# A minibinder for D-ribose pyranase

A lone tyrosine on a strand stood out in an otherwise helical site on D-ribose pyranase from Enterobacterales. The site was the target of a 65-residue minibinder. All structures and binding effects here came from computation, not from experiment.

Target sequence: MNKGHLLHPEIAHIVTQLGHFETLAIADAGLPIPLGPTRIDLALTQGVPSFRQVSEVVAAAMQIQAAHIAEEIIEHNPQAHQQLLTLIDRLSAEQGQQVEVFYVSHDHFKSLTQQTRAVIRTGECTPYANVIFTAGVTF

Starting binder: QEDWDDATFQRILEALGKYRSPAAYRGILAVLERRLREAGDDEARRRRLERHIAIVRRILEELAQ

This is the structural model for those sequences.
């Protein structure tokens, strides 16, 4: 547990309850959120909190084995894409296990959010800035 | 899900070049391979995908050293 980094009690509760293979989504401000997952809306205003900020804080509080990302981020949002990959590589190094990256179409990504335990909405207004993290196990 | 033309693919590689994540390149390879399986008899599309695949495979080989 990172001391003092993840202060949001609802997110902390969900992260500690995630079992192996369960998933959590972190979303830009525009992603539609289905009714099944717990909706955690952090958006305050345009860009606040950013996708990067929320992803870094949440990912530091959980073990992650995989990330699903929309293919469209690669071409259409290279900055958010690079920031997310930097985070993923840091997680891989810290865990001693590679976090696998899966690219899916944005439509398929939206379908996968229906299966997540929660969707955390950020204030991010740049396109395709979304990720689904798959919880791993500590070994 | 539109294929990347050569200029777009080059921009993608340039954006990733400072970063050089093996996980990202494996993921991108999987996307390109899926698109190649879907290409049917479109020879120009197939040849472009094969060129892009070869580049990504070379990058992955270099990162594995």
């Amino acid at each position: 547990m990172n001391k003092g980094h993840l202060l949001h009690p609802e997110i902390a509760h969900i992260v500690t309850q995630l079992g192996h293979f369960e998933t959590l989504a972190i979303a830009d401000a525009g992603l539609p959120i289905p009714l099944g997952p717990t909706r955690i809306d952090l958006a305050l205003t345009q860009g606040v909190p950013s996708f990067r900020q929320v992803s870094e804080v949440v990912a530091a509080a959980m073990q992650i084995q995989a990330a699903h990302i929309a293919e469209e981020i690669i071409e259409h949002n290279p900055q958010a894409h690079q920031q997310l990959l930097t985070l993923i590589d840091r997680l891989s190094a810290e865990q001693g296990q590679q976090v696998e990256v899966f690219y899916v179409s944005h439509d398929h990504f939206k379908s996968l959010t229906q299966q997540t335990r929660a969707v955390i909405r950020t204030g991010e207004c740049t396109p395709y800035a979304n990720v689904i993290f798959t919880a791993g196990v500590t070994f | 899900q539109e294929d990347w033309d050569d200029a777009t693919f080059q921009r993608i590689l340039e954006a990733l070049g400072k970063y050089r994540s093996p996980a990202a390149y494996r993921g991108i390879l999987a996307v390109l391979e899926r698109r190649l399986r879907e290409a049917g008899d479109d020879e120009a599309r197939r040849r472009r995908l094969e060129r892009h695949i070869a580049i990504v495979r070379r990058i992955l080989e270099e990162l594995a050293q």

That tyrosine was the target's Y103. At the start, the binder's second helix set V31 against it and E71, while binder R34 and R35 formed salt bridges with E71. Binder W4, on a loop, and I12, on the first helix, lay against target I74, and binder Y19 reached target L85, T86 and D89.

Each round made substitutions in the binder and compared the result with the template, the best design up to then.

## Round 1: I to T at position 12, R to Q at 34, R to K at 35

These substitutions were predicted to weaken binding. T12, in the first helix, still touched target I74, but neither Q34 nor K35 kept a salt bridge to target E71. Lost charge pairing and a less hydrophobic residue at 12 were both plausible causes.

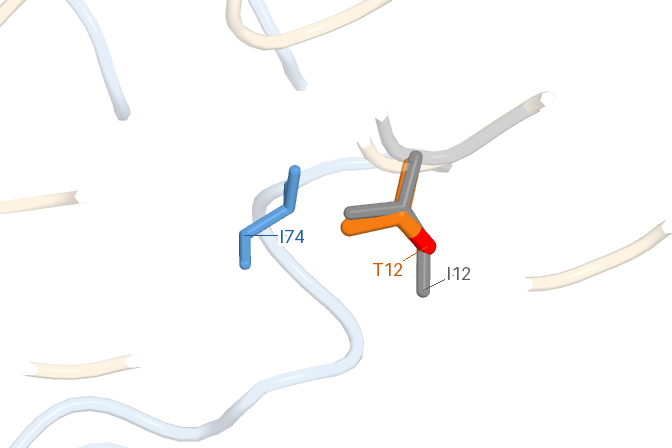
I to T at position 12 beside target I74, with the old binder laid onto the new pose (old side chain gray, new orange, target blue). Only one of the repeated predictions is pictured each time, with dashes for its possible hydrogen bonds; a bond that most other predictions lack is treated as absent in the text.

## Round 2: Y to R at position 19, A to D at 24, R to L at 34

The computed effect on binding was strongly detrimental. The variant could not be placed reliably on the target. Binder Y19 and A24 had both rested on target L85, so putting charges beside that leucine may have been costly, though the salt bridge from binder R34 was removed too.

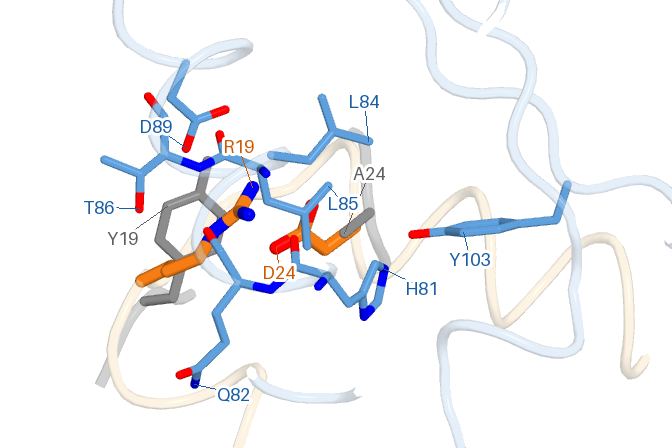
Y to R at position 19 and A to D at 24, laid onto the earlier pose near target L85, T86 and D89.

## Round 3: Q to S at position 1, A to L at 23, A to S at 30

All told, this variant was predicted to bind more strongly, and it became the template. In the second helix, A23 had only grazed the target, whereas L23 settled against target L85, I88, D89 and V101, a largely hydrophobic patch suited to leucine. Binder S1 hydrogen-bonded to target E71, where Q1 had touched target S105, and binder S30 brushed target Y103. No single substitution could be credited.

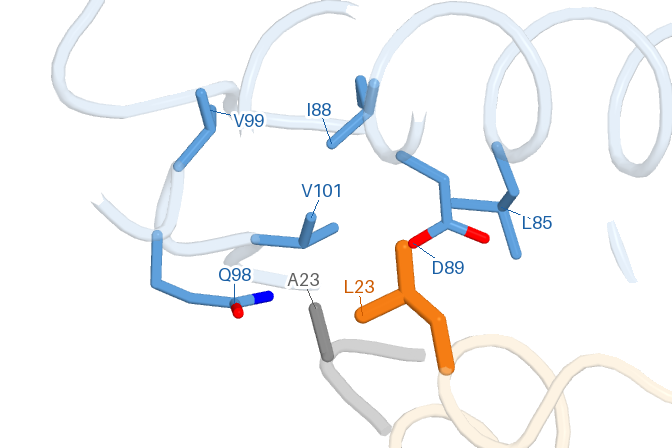
A to L at position 23 among target L85, I88, D89 and V101.

## Round 4: W to K at position 4

Grafting this substitution onto the template greatly loosened its predicted grip. W4 had lain against target I74 and E75, and with K4 no dependable binding arrangement emerged. A flexible, charged lysine probably could not replace the broad ring covering the isoleucine.

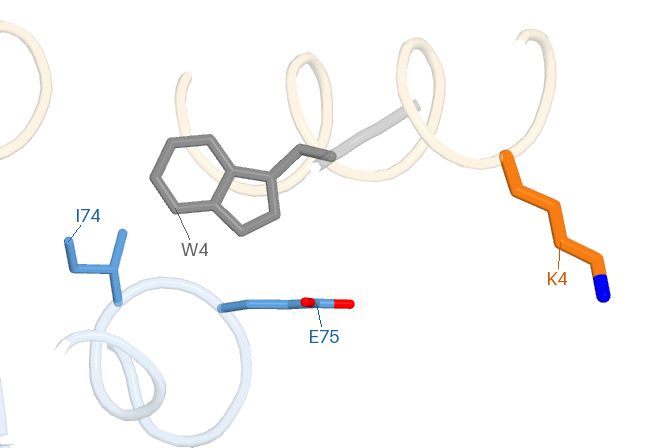
W to K at position 4, laid onto the earlier pose beside target I74 and E75.

## Round 5: A to Y at position 24

This variant was flagged as probably much looser than the template. A24, in the second helix, had only skimmed target L85, while Y24 pressed on L85 and Q82 and hydrogen-bonded to the Q82 backbone. The added contacts did not explain the loss, though the ring may have been too bulky.

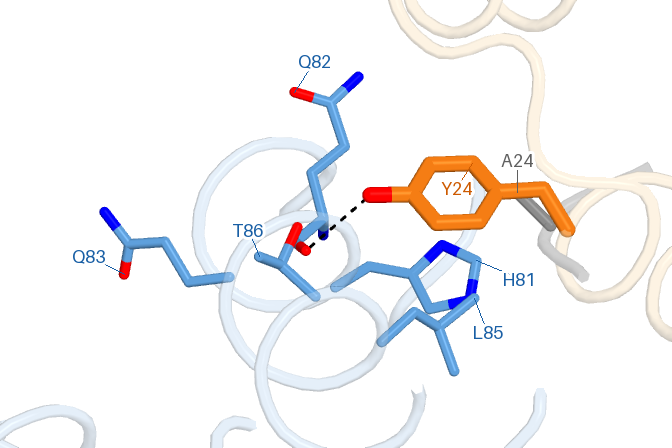
A to Y at position 24 near target Q82 and L85.

## Round 6: Y to F at position 19

This substitution strengthened predicted binding and was carried forward. In the template, this first-helix tyrosine had packed against target Q82 and L85 without a steady hydrogen bond. F19 kept that packing, so shedding an unpartnered hydroxyl may have helped, even though binder S21 lost its hydrogen bond to target D89.

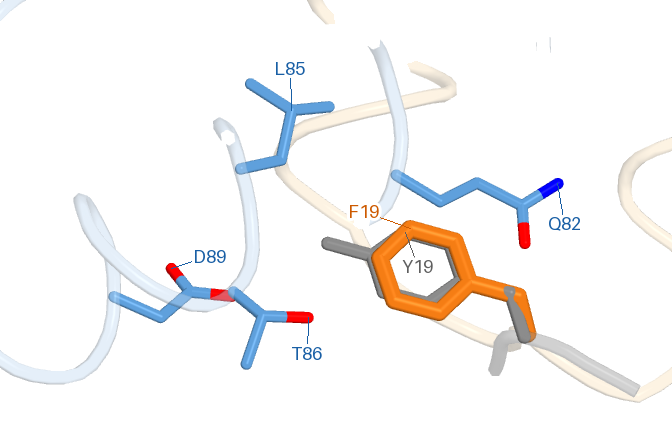
Y to F at position 19 beside target Q82, L85, T86 and D89.

## Round 7: A to R at position 15

The modelled effect on binding was sharply detrimental. Like A15, R15 in the first helix touched target P78, but the backbone hydrogen bond to target Q82 vanished, as did the contact between binder L16 and Q82. Arginine's bulky tip may have disturbed the seating of the helix.

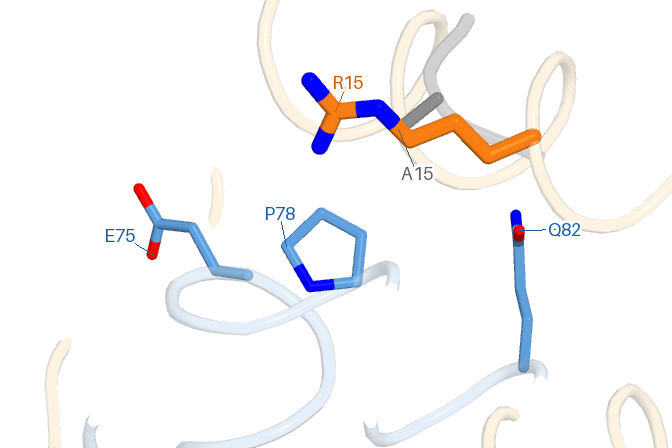
A to R at position 15 near target E75, P78 and Q82.

## Round 8: V to F at position 31

All told, the F31 variant was expected to bind far more weakly. V31 had fitted against target E71 and Y103, whereas F31 kept only E71. The binder shifted and its S1 lost hold of target E71 and E72, suggesting that the ring did not fit the valine's space.

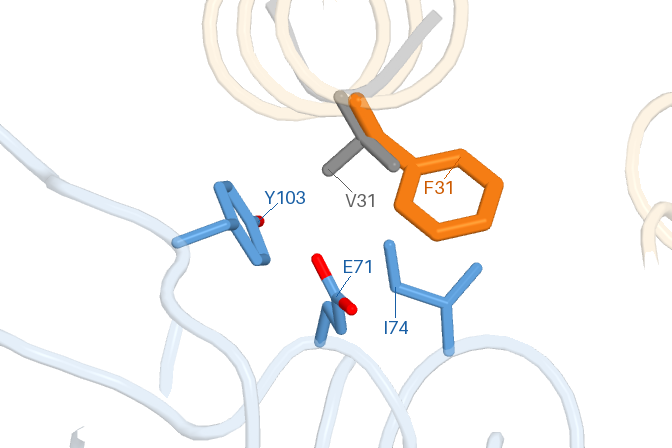
V to F at position 31 near target E71, I74 and Y103.

## Round 9: L to Y at position 16

Adding this substitution improved the template's predicted grip, and it was kept. L16, in the first helix, had touched target Q82. Y16 instead nestled against target I74, P78 and H81 and hydrogen-bonded to H81 and the I74 backbone, so a ring with a polar tip seemed to suit this spot. Binder F19 traded target L85 for P78, and binder S21 gained a hydrogen bond to target Q82 as binder A15 lost its own.

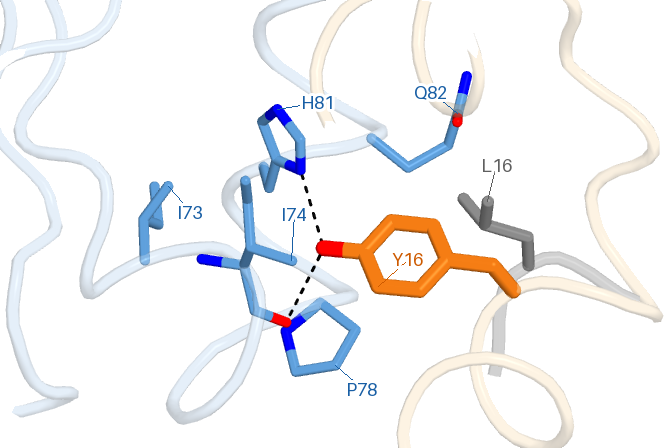
L to Y at position 16 among target I74, P78, H81 and Q82.

## Round 10: K to P at position 18

In predicted binding, this variant was probably indistinguishable from the template, which stayed in place. Neither residue made lasting contact with the target. Proline often disrupts helices, but may have been tolerated this close to the end of the first one.

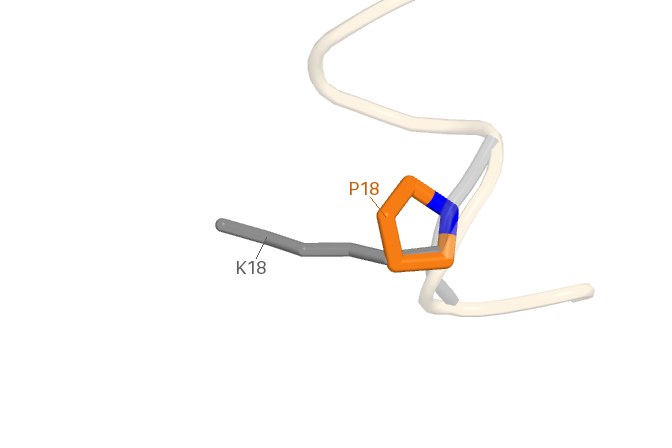
K to P at position 18, with no target residue close enough to be drawn.

## Round 11: R to S at position 35

This substitution left predicted binding essentially unchanged and was not kept. S35 gave up the salt bridge to target E71, while binder R34 gained a hydrogen bond to the target Y103 backbone. The bridge from position 35 appeared dispensable, at least with R34 present.

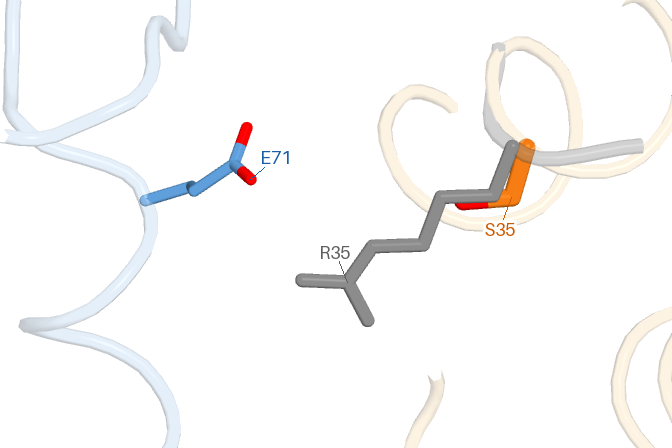
R to S at position 35 near target E71.

## Round 12: Y to A at position 16, S to G at 30, V to L at 31

The predicted effect on binding was heavily detrimental. A16 made none of the tyrosine's contacts, and both G30 and L31 fell away from target Y103, although L31 still touched target E71. Both helices lost contacts, so the cause could not be narrowed down.

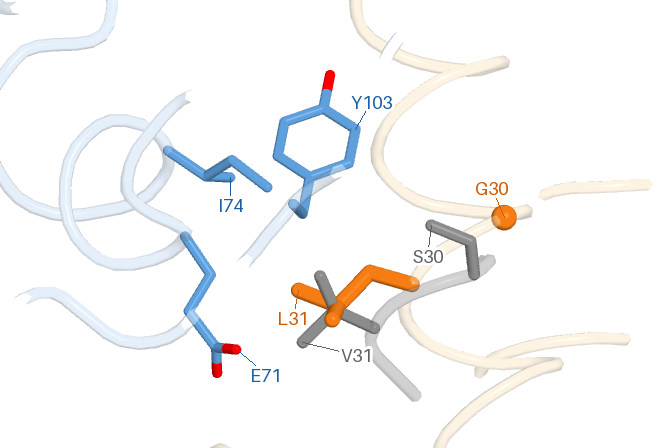
V to L at position 31 and S to G at 30 near target E71, I74 and Y103.

## Round 13: Y to K at position 16

All told, the K16 variant bound more weakly in the model. It still hydrogen-bonded to target H81 and found the target P78 backbone, but no longer packed on target I74 or P78. Hydrogen bonds apparently could not make up for the missing ring.

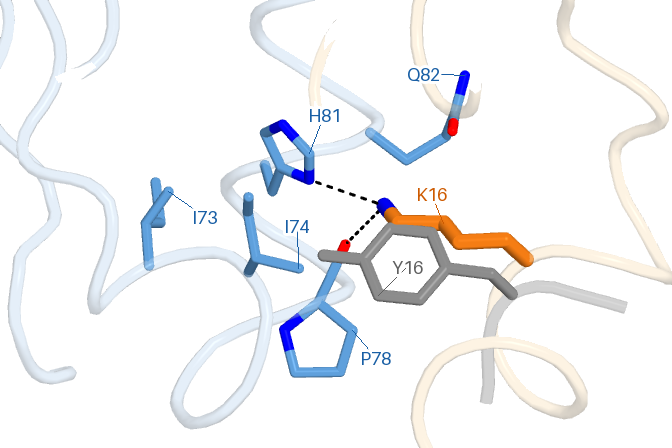
Y to K at position 16 near target I74, P78 and H81.

## Round 14: A to K at position 15

Grafted onto the template, this substitution left the predicted grip about the same and was not adopted. K15 touched target P78 just as alanine had. Length and charge alone therefore seemed not to explain round 7, although that template had differed, with its A15 still hydrogen-bonded to target Q82.

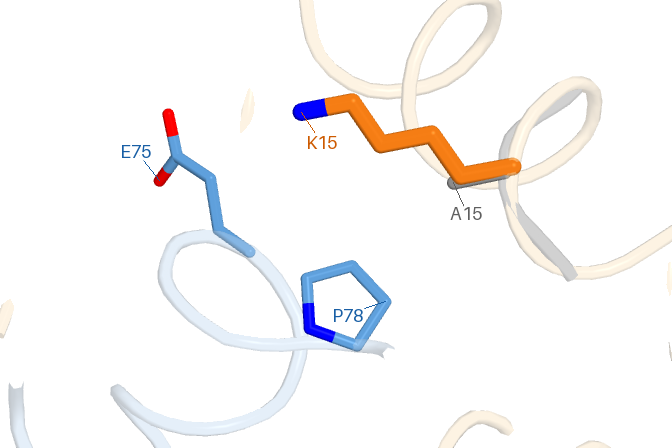
A to K at position 15 near target E75 and P78.

## Round 15: Y to F at position 16, I to L at 28, R to Q at 34

This variant was flagged as likely to bind much more loosely. F16 stayed against target I74 and H81 but lost the tyrosine's hydrogen bonds and its contact with target P78. In the second helix, L28 only grazed I74, where I28 had packed, and Q34 lost the salt bridge to target E71. Any of these could have contributed.

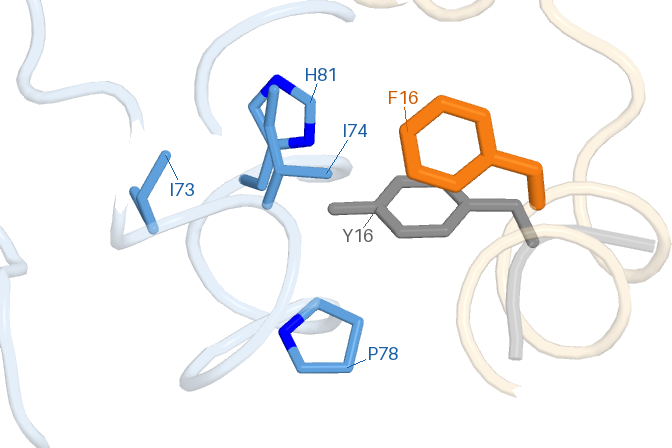
Y to F at position 16 near target I74, P78 and H81.

## Round 16: Y to V at position 16, S to A at 30, V to I at 31

These substitutions weakened predicted binding. V16 made no steady contact, and A30 lost serine's faint touch on target Y103, while I31 preserved the packing on target E71 and Y103. Losing the tyrosine was the likeliest cause, though it was not isolated here.

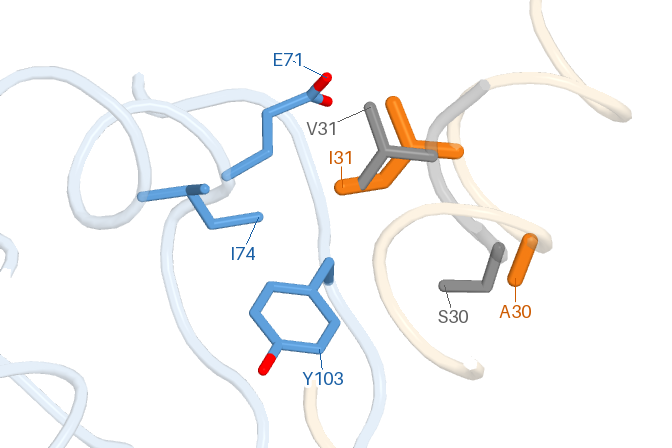
V to I at position 31 and S to A at 30 near target E71, I74 and Y103.

## The final design

The best design came from round 9. It carried Q to S at position 1, L to Y at 16, Y to F at 19, A to L at 23 and A to S at 30. It was predicted to bind far better than the start, with a confidently modelled interface.

Final binder: SEDWDDATFQRILEAYGKFRSPLAYRGILSVLERRLREAGDDEARRRRLERHIAIVRRILEELAQ

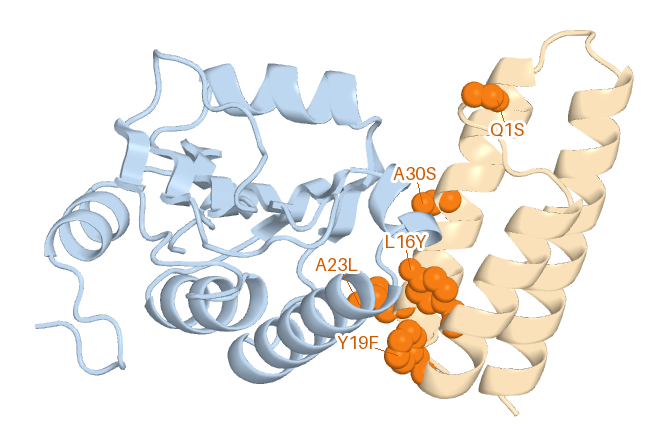
The final complex, with the target pale blue, the binder pale orange and side chains that differ from the start as orange spheres.

## What the target wanted from a binder

The predictions favored hydrophobic cover for target I74, supplied by binder W4, I12, Y16 and I28. Tyrosine suited binder position 16, combining ring packing with hydrogen bonds to target H81 and the I74 backbone. At 19, against target P78 and Q82 in the final design, phenylalanine was preferred to tyrosine. Leucine at 23 covered target L85, though its benefit was never isolated.

The models also favored a small residue at binder position 24 and a compact, branched one at 31, against target E71 and Y103. Binder R34 paired with E71 but was never changed alone, while positions 18 and 35 each tolerated a substitution.

The predictions argued against lysine at binder positions 4 or 16, arginine at 15, tyrosine at 24 and phenylalanine at 31.